Side-chain changes in a nanobody against a Dictyoglomus acyltransferase

The target was the phospholipid/glycerol acyltransferase from Dictyoglomus.

Target sequence: MKRRKYSTKFQFFVYKSIAGVIKVLLKRIYKLEINGLENVPLEGPVIIAPNHRSSLDVLAIAVSLPRPIKALGKVERFKYPLLGRFAQYLGGIPVERGHADLSAVKGGIEVLKRGEILLIFPEGTRLRLEKKDIKPKRGIGYFAAKMKVPVVPTAIIGADCIWPPEKKLPALKGRIKVIFLQPVYYEGEPDRIKEEEFTNKIMSQIEEVLRRESLNHEAN

Starting nanobody, numbered sequentially along the chain: EVQLVESGGGLVQPGGSLRLSCAASGFNISKYFMSWVRQAPGKGLEWIGTINLDGYPYYNPSLKSLVTISRDNSKNTLYLQMNSLRAEDTATYYCAASLGAVSGNTIKGAEYWGQGTTVTVSS

Folding the sequences together gives this model.
């Protein structure tokens, strides 16, 4: 039975083209600045762990990366008609109201097993394994401990001023900066307390960069 | 003492196939991400692929159709099957072990490296 290899390469080409156009638009309209891209592995499994304060966050990350992402995050933004086709190419893993059910958790594991990028917001994603919720503070630590993959903490600056989640339309002006930090690995055996500590470490690194960059952002 | 010893290199004709082995001692390969890397003469390191803790491999996209990485935990041995070899595949082939997932731009951070085995593809 023949595989559609040329269709897969064509779909990837279409994805890269759309991401490229959106990247140019974000650079022109919002002066998108991308720092630390060398910290993101070019191949192999990786978790991107950004702060999440804006409807633009997933889009800004997706167009900043040379590889497709699959997100474990809010579903409502992926279902908007303007972004629906692009989200389909991203291969996102929708979650229901901040909860990832067992199939979504298995999907995230399979993304990492295939050597692909999984995007997880540390603040807001609960994991549900069988009959037990996993607190949001364990979400990234759970995947990092189980899969032993690097986690790239990512700071997104300015997107919340442009498109806060309570507004239907973005502002006409603003600046966006995406900073990929040094990758971090979970060490040791899986453990609930260590997984929470790991997630807190990721969040603290992001918060430090956000604090530093808010001073610089105001000076411009 | 941790050691990684590659074997199976040698001279092979274009279009041929070759299977390399990497015998590990001093640690259990099932606890590590195991990788194959090659270095052609005068070139930098080229990551071939990595097998994760569960035994699932992921590969350099440019080589994916030409190689297969596997392991045998009972023999503590990593394998690289290469097919349809060309002259450009002439290189020294290394195995490497890391505690976490690695790939092309992170493979240099692997904890343990073998001495390499040389593969020459020539008609």
């Amino acid at each position: 039975m023949k595989r559609r290899k040329y269709s897969t390469k064509f779909q990837f080409f279409v994805y890269k083209s759309i991401a490229g156009v959106i990247k140019v638009l974000l650079k022109r309209i919002y002066k998108l600045e991308i720092n630390g891209l060398e910290n993101v592995p070019l191949e192999g499994p990786v978790i991107i762990a950004p702060n999440h304060r804006s409807s633009l966050d997933v889009l800004a990350i997706a167009v900043s990366l040379p590889r497709p992402i699959k997100a474990l995050g809010k579903v409502e933004r992926f279902k908007y008609p303007l972004l629906g086709r692009f989200a389909q190419y991203l291969g996102g893993i929708p979650v229901e109201r901040g909860h990832a059910d067992l199939s979504a958790v298995k999907g995230g594991i399979e993304v990492l097993k295939r050597g692909e990028i999984l995007l997880i917001f540390p603040e807001g994603t609960r994991l549900r394994l069988e009959k037990k919720d996993i607190k949001p503070k364990r979400g990234i630590g759970y995947f990092a401990a189980k899969m032993k993959v690097p986690v790239v903490p990512t700071a997104i600056i300015g997107a919340d001023c442009i498109w806060p989640p309570e507004k239907k339309l973005p502002a006409l002006k603003g600046r966006i900066k995406v900073i990929f930090l040094q990758p971090v690995y979970y060490e040791g055996e899986p453990d609930r307390i260590k997984e929470e500590e790991f997630t807190n470490k990721i969040m603290s690194q992001i918060e430090e960069v956000l604090r530093r960059e808010s001073l610089n952002h105001e000076a411009n | 003492e941790v050691q990684l010893v590659e074997s199976g290199g040698g001279l092979v004709q274009p279009g041929g196939s070759l299977r390399l082995s990497c015998a590990a001692s001093g640690f259990n390969i099932s606890k590590y991400f195991m990788s194959w890397v090659r270095q052609a003469p005068g070139k930098g390191l080229e990551w071939i692929g990595t097998i994760n803790l569960d035994g699932y491999p992921y590969y350099n996209p440019s080589l994916k159709s030409l190689v297969t990485i596997s392991r045998d935990n009972s023999k503590n041995t990593l394998y690289l099957q290469m097919n349809s070899l060309r002259a450009e595949d002439t290189a020294t082939y290394y195995c490497a072990a890391s505690l976490g997932a690695v790939s092309g731009n992170t493979i240099k951070g692997a904890e343990y490296w073998g001495q390499g085995t040389t593969v020459t593809v020539s008609s």

Every statement about binding here came from a prediction, so the structures and outcomes alike were computed rather than measured.

The first candidate carried N105F in CDR3 and was predicted to bind more weakly than the starting design. The binder's Asn105 had hydrogen-bonded to the backbone of target Val40 and Leu42 while resting against Pro41 and Leu42. A phenyl ring cannot make those bonds and needs more room, either of which may have mattered. The variant could not be placed reliably on the target, and the start remained the running best.

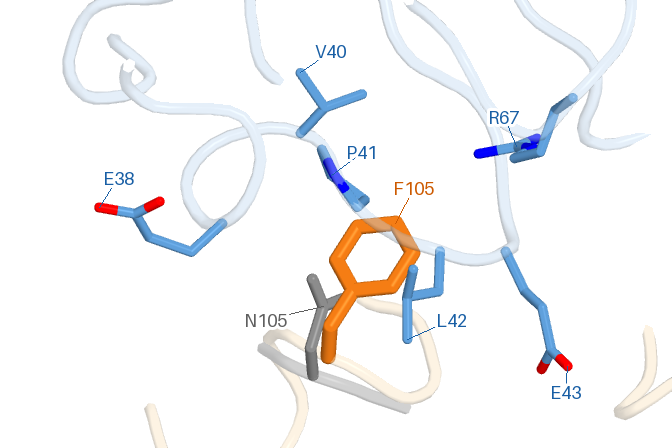
N105F laid onto the earlier design's pose, with the old side chain in gray, the new one in orange and target residues, including Val40, Pro41 and Leu42, in blue. The close-ups each come from a single predicted structure, whose polar contacts are dashed; the description keeps to bonds found in a majority of the models.

G104L, one position earlier in CDR3, was computed to be strongly unfavorable and was dropped. The binder's Gly104 had only grazed target Glu43, so there was little direct contact to lose. With no dependable model of the leucine complex, the contacts did not explain the result, though leucine may have suited the shape of the loop poorly.

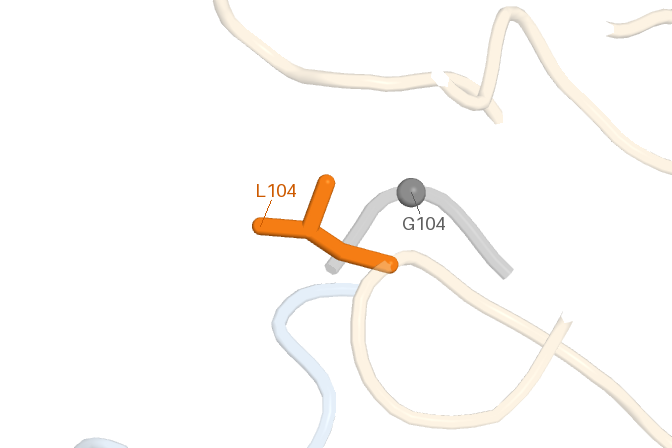
G104L in the binder, with no target residue close enough to be drawn.

With A101M, also in CDR3, the nanobody was predicted to bind much more weakly. Its Ala101 had nestled against target Pro45 and Val149, with its main chain hydrogen-bonded to the backbone of Lys148 and to Tyr185. Methionine gave no trustworthy pose. Where two backbones approach this closely there is probably room for a methyl group and little more. Alanine stayed.

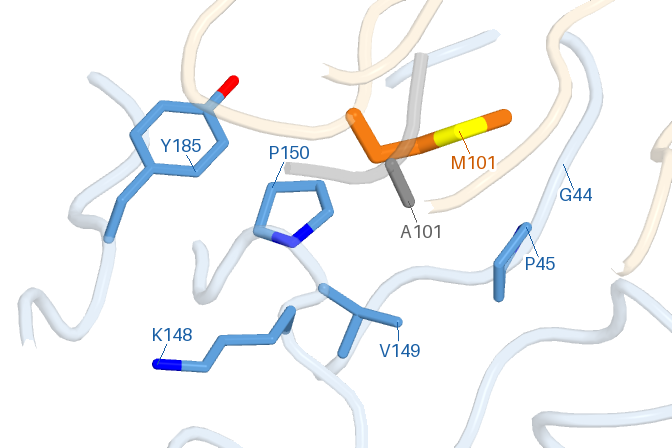
A101M with target Pro45, Lys148, Val149 and Tyr185.

The next candidate combined Y58S in CDR2 with G100M in CDR3, and the pair was computed to be highly unfavorable. The binder's Tyr58 had lain across target Gly44 and Pro45, while Gly100 had made only glancing contact with target Lys148 and Tyr185. Serine would give up the ring that covered the glycine-proline stretch, but the new complex was too uncertain to read, and neither change was tested alone. Both were discarded.

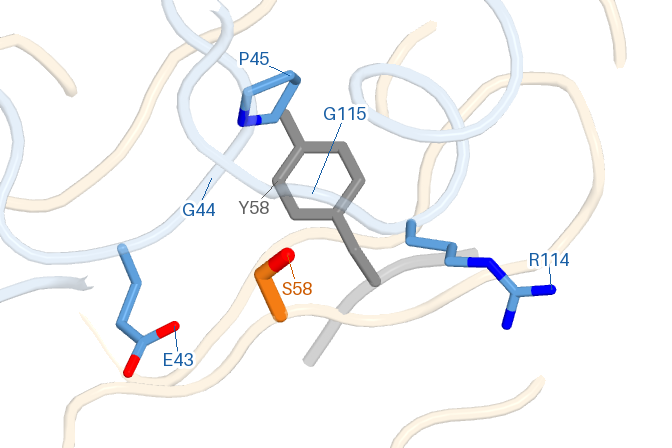
Y58S with target Glu43, Gly44 and Pro45.

G104N was predicted to bind more weakly than the running best. Asparagine replaced the CDR3 glycine that had brushed target Glu43, and no convincing bound arrangement emerged. The penalty was smaller than for leucine, but its appearance with both a polar and a greasy side chain suggested that loop geometry mattered more here than polarity.

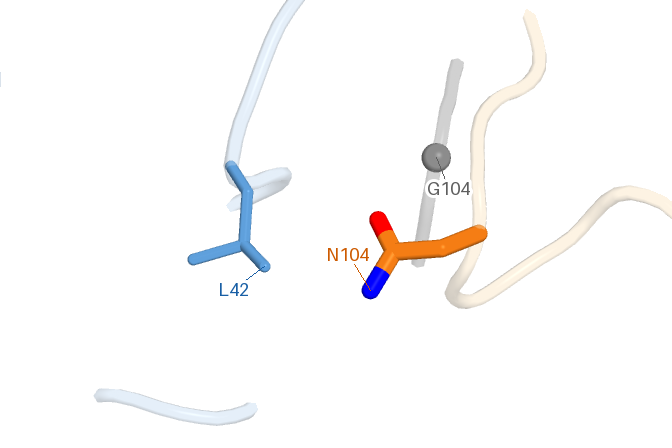
G104N beside target Leu42.

For S103H in CDR3, the prediction was much weaker binding. The binder's Ser103 had sat against target Glu43 and hydrogen-bonded to its backbone. Histidine can also form hydrogen bonds, but its ring probably could not fit where the small hydroxyl had been. Its own contacts could not be established, and serine was retained.

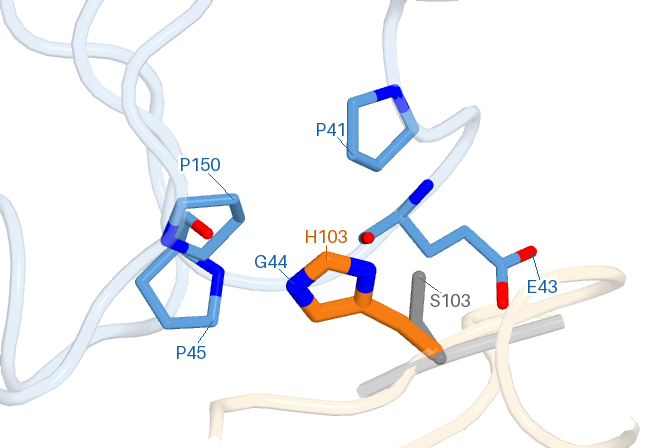
S103H laid onto the earlier design's pose, near target Pro41, Glu43 and Pro45.

D54F in CDR2 and N105E in CDR3 came together and were computed to be very unfavorable. The binder's Asp54 had been at the edge of contact with target Lys113, and Asn105 had bonded to the target backbone at Val40 and Leu42. Glutamate lacks asparagine's side-chain donor and would bring negative charge near target Glu38, which offered one possible cause. Without a reliable pose or separate tests, the blame could not be assigned, and neither change was kept.

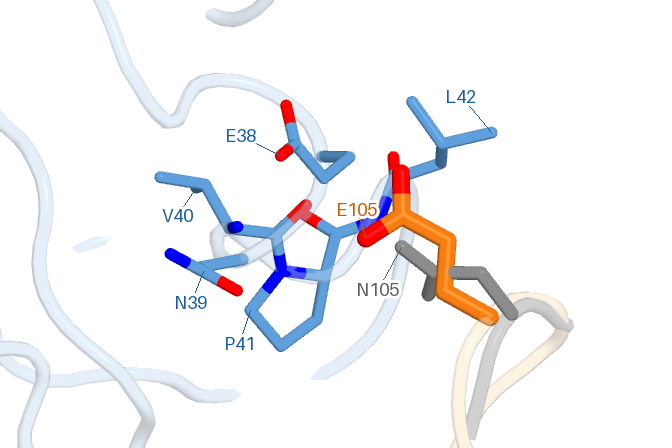
N105E laid onto the earlier design's pose, near target Glu38, Val40 and Leu42.

The candidate with Y56E in CDR2 was predicted to bind more weakly, leaving the start as the running best. The binder's Tyr56 had leaned on Lys113 in a target helix. Glutamate could in principle pair with that lysine, but no settled pose supported such a pairing. Much of a lysine side chain is hydrocarbon, and a ring lying along it may have been worth more than an exposed opposite charge.

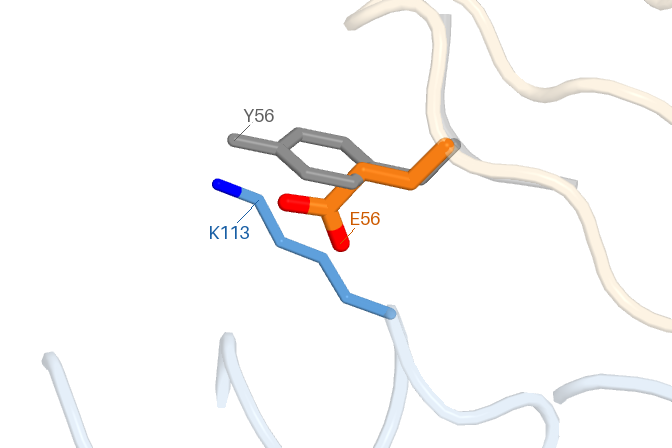
Y56E beside target Lys113.

G100F in CDR3 was predicted to bind much more tightly and became the running best. Where glycine had scarcely reached target Lys148 and Tyr185, the binder's Phe100 pressed against Lys148, Tyr185, Tyr186 and Glu187. The ring probably filled a patch that had been left uncovered. Elsewhere, the binder's Ala101 lost its hydrogen bond to Tyr185, and Asn105 lost its bonds to the backbone of Val40 and Leu42, so the added packing apparently outweighed those polar contacts.

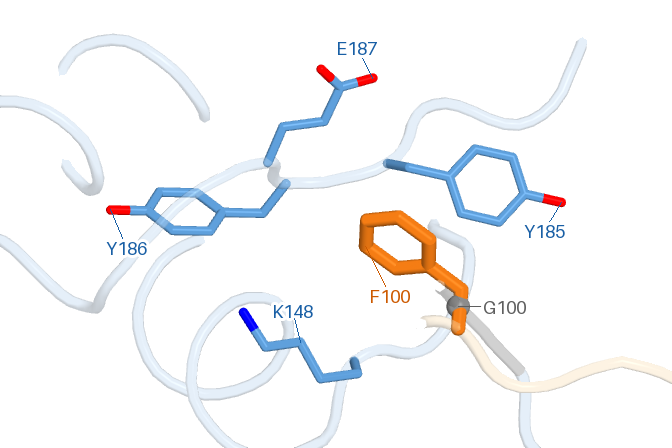
G100F with target Lys148, Tyr185, Tyr186 and Glu187.

Added to the Phe100 design, F33Y in CDR1 was computed to be essentially neutral. The binder's ring stayed against target Lys148, and the new hydroxyl hydrogen-bonded to the backbone of target Met147. That bond may only have repaid the cost of taking the hydroxyl out of water. The running best was unchanged.

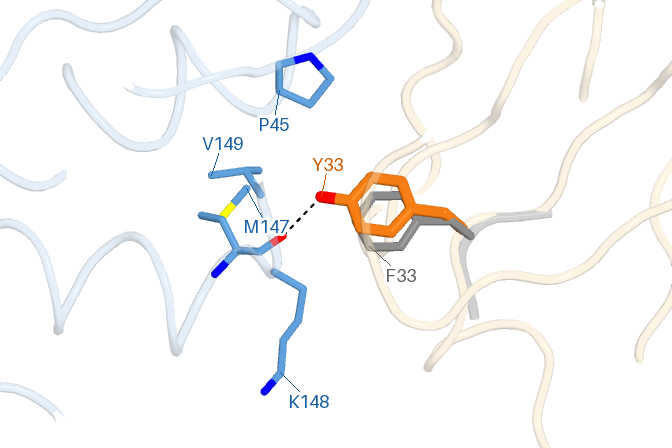
F33Y with target Met147, Lys148 and Val149.

A candidate pairing N52F in CDR2 with F100V in CDR3 was predicted to bind far more weakly and was set aside. The binder's Asn52 had hydrogen-bonded to the backbone of target Lys113, which a phenylalanine side chain cannot do. Valine, meanwhile, is probably too short to span target Lys148 and Tyr185 through Glu187 as Phe100 had. The variant had no well-defined placement, and either change or both could have been responsible.

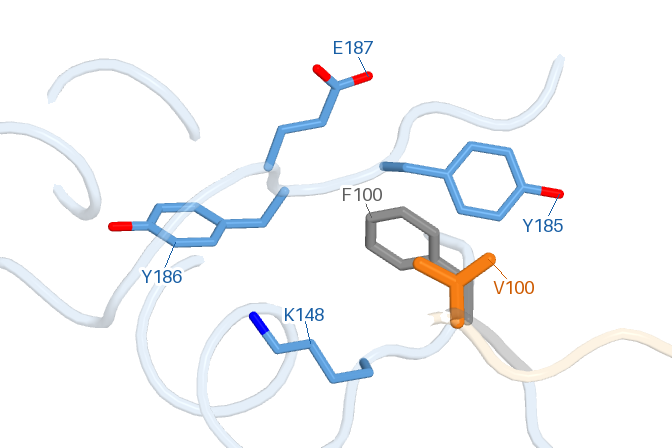
F100V laid onto the earlier design's pose, with target Lys148, Tyr185, Tyr186 and Glu187.

A101N was computed to be strongly unfavorable. In the running best, Ala101 still fitted against target Pro45 and Val149 and kept its main-chain bond to Lys148, whereas the asparagine variant could not be positioned with confidence. Taken with the methionine result, this pointed to a size limit that applied to polar and nonpolar side chains alike.

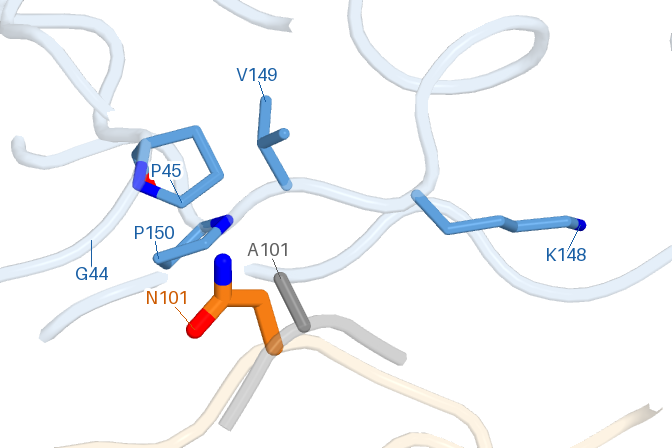
A101N with target Pro45, Lys148 and Val149.

F33Y in CDR1 together with G104P in CDR3 was predicted to bind more tightly, and both changes joined Phe100 in the running best. The binder's Tyr33 again kept the contact with target Lys148 and added a bond to the Met147 backbone. Pro104 settled against target Glu43, which glycine had only skimmed, while the binder's Ser103 gave up its contact and hydrogen bond with Glu43 and met target Pro41 instead. Since F33Y alone had made no clear difference, the gain probably came from the proline, by itself or in concert with the tyrosine. Unlike leucine or asparagine, proline restricts the backbone, and it may have held the loop in a suitable shape.

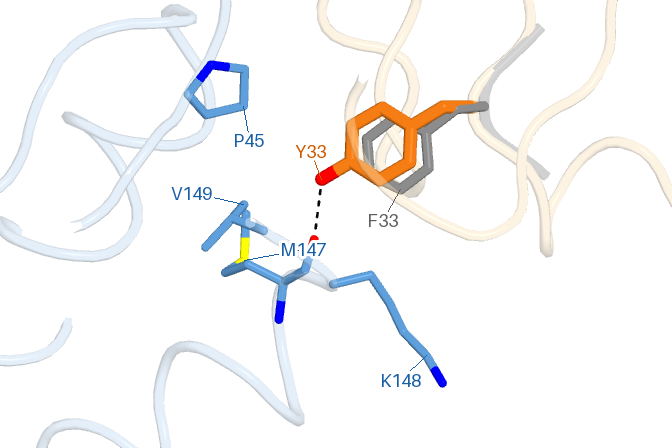
F33Y with target Pro45, Met147 and Lys148.

Much weaker binding was predicted for S103M, which was not carried forward. The binder's Ser103 now lay against target Pro41, and the methionine variant yielded no credible complex. Because serine had already lost its hydrogen bond to Glu43, crowding was a simpler explanation for both this result and the earlier one with histidine.

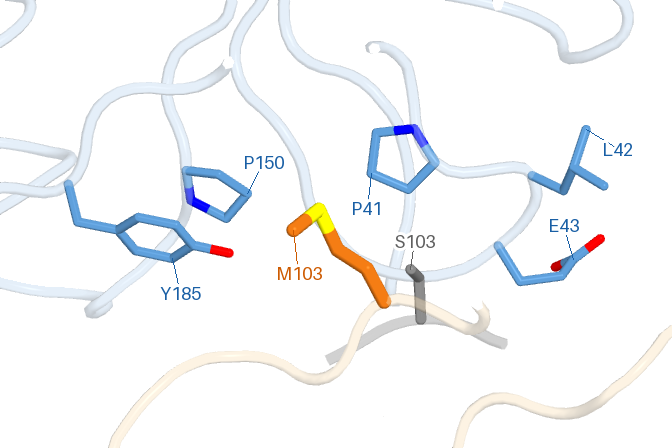
S103M with target Pro41, Leu42, Glu43 and Pro150.

D54Y in CDR2 was computed to be favorable and entered the running best. By this stage the binder's Asp54 lay against target Lys113 and formed a salt bridge with it. Tyrosine gave up the charge pair, stayed against the lysine and also reached target Met147. Covering both helix residues with a ring seemed to be worth more than the salt bridge. This also hinted that N105E had been the problem in the earlier pair with D54F, although the background and the ring both differed.

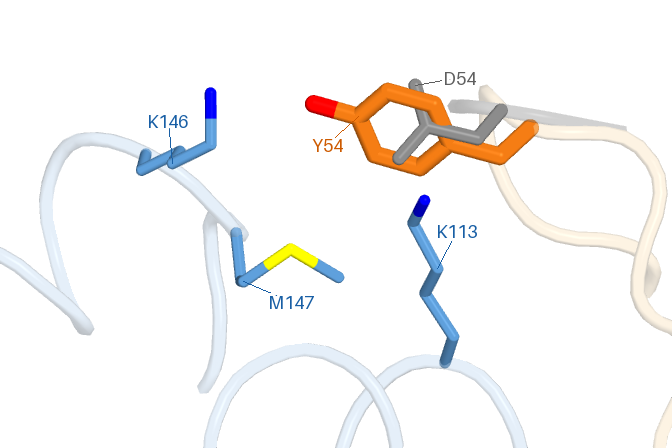
D54Y with target Lys113, Lys146 and Met147.

The candidate with Y54I was predicted to bind far more weakly, so tyrosine stayed. The binder's Tyr54 had spanned target Lys113 and Met147, but with isoleucine the nanobody adopted a different pose, in which Ile54 touched target Cys161. A short, branched side chain probably could not stand in for the flat ring, suggesting that hydrophobicity alone was not enough.

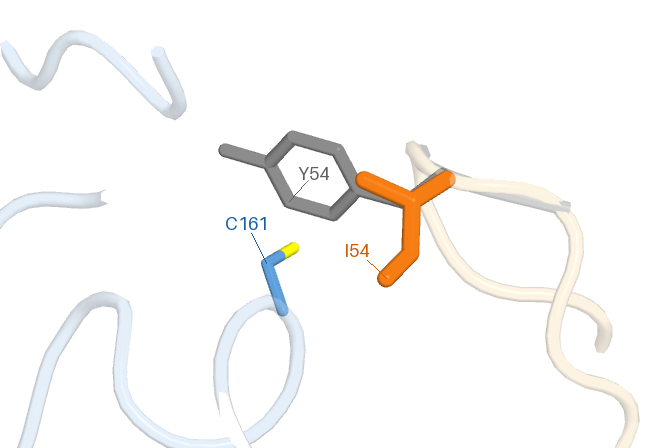
Y54I with the old binder laid onto the new pose, beside target Cys161.

The best design of the series carried F33Y, D54Y, G100F and G104P. It was predicted to bind much more tightly than the start, and its interface was modelled with confidence.

Final nanobody: EVQLVESGGGLVQPGGSLRLSCAASGFNISKYYMSWVRQAPGKGLEWIGTINLYGYPYYNPSLKSLVTISRDNSKNTLYLQMNSLRAEDTATYYCAASLFAVSPNTIKGAEYWGQGTTVTVSS

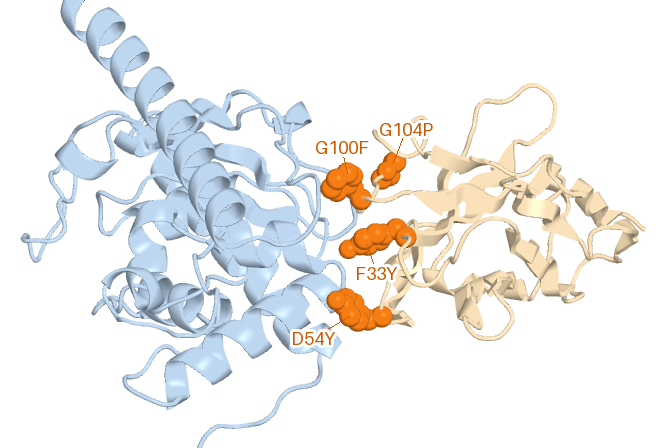
The whole final complex, with the target in pale blue, the binder in pale orange and the side chains changed by F33Y, D54Y, G100F and G104P as orange spheres.

Against this target, the predictions favored aromatic rings around Lys113 and Lys148. The binder's Phe100, which gave the largest computed gain, covered target Lys148 and Tyr185 through Glu187. Position 33 also placed a ring against Lys148, with phenylalanine and tyrosine about equal when compared directly. At target Lys113, tyrosine was preferred to an acidic residue at binder positions 54 and 56, and Asn52 supplied a bond to the target backbone. The binder's Tyr58 covered target Gly44 and Pro45, and framework residues Trp47 and Pro61 rested on target Glu43, though neither these nor Asn52 were tested individually.

In the rest of CDR3, the predictions favored compact residues: alanine at 101, where the backbones met, serine at 103 and, alongside Tyr33, proline at 104. The changes to avoid were larger side chains at 101 or 103, leucine or asparagine at 104, phenylalanine and possibly glutamate at 105, glutamate at 56 and isoleucine at 54.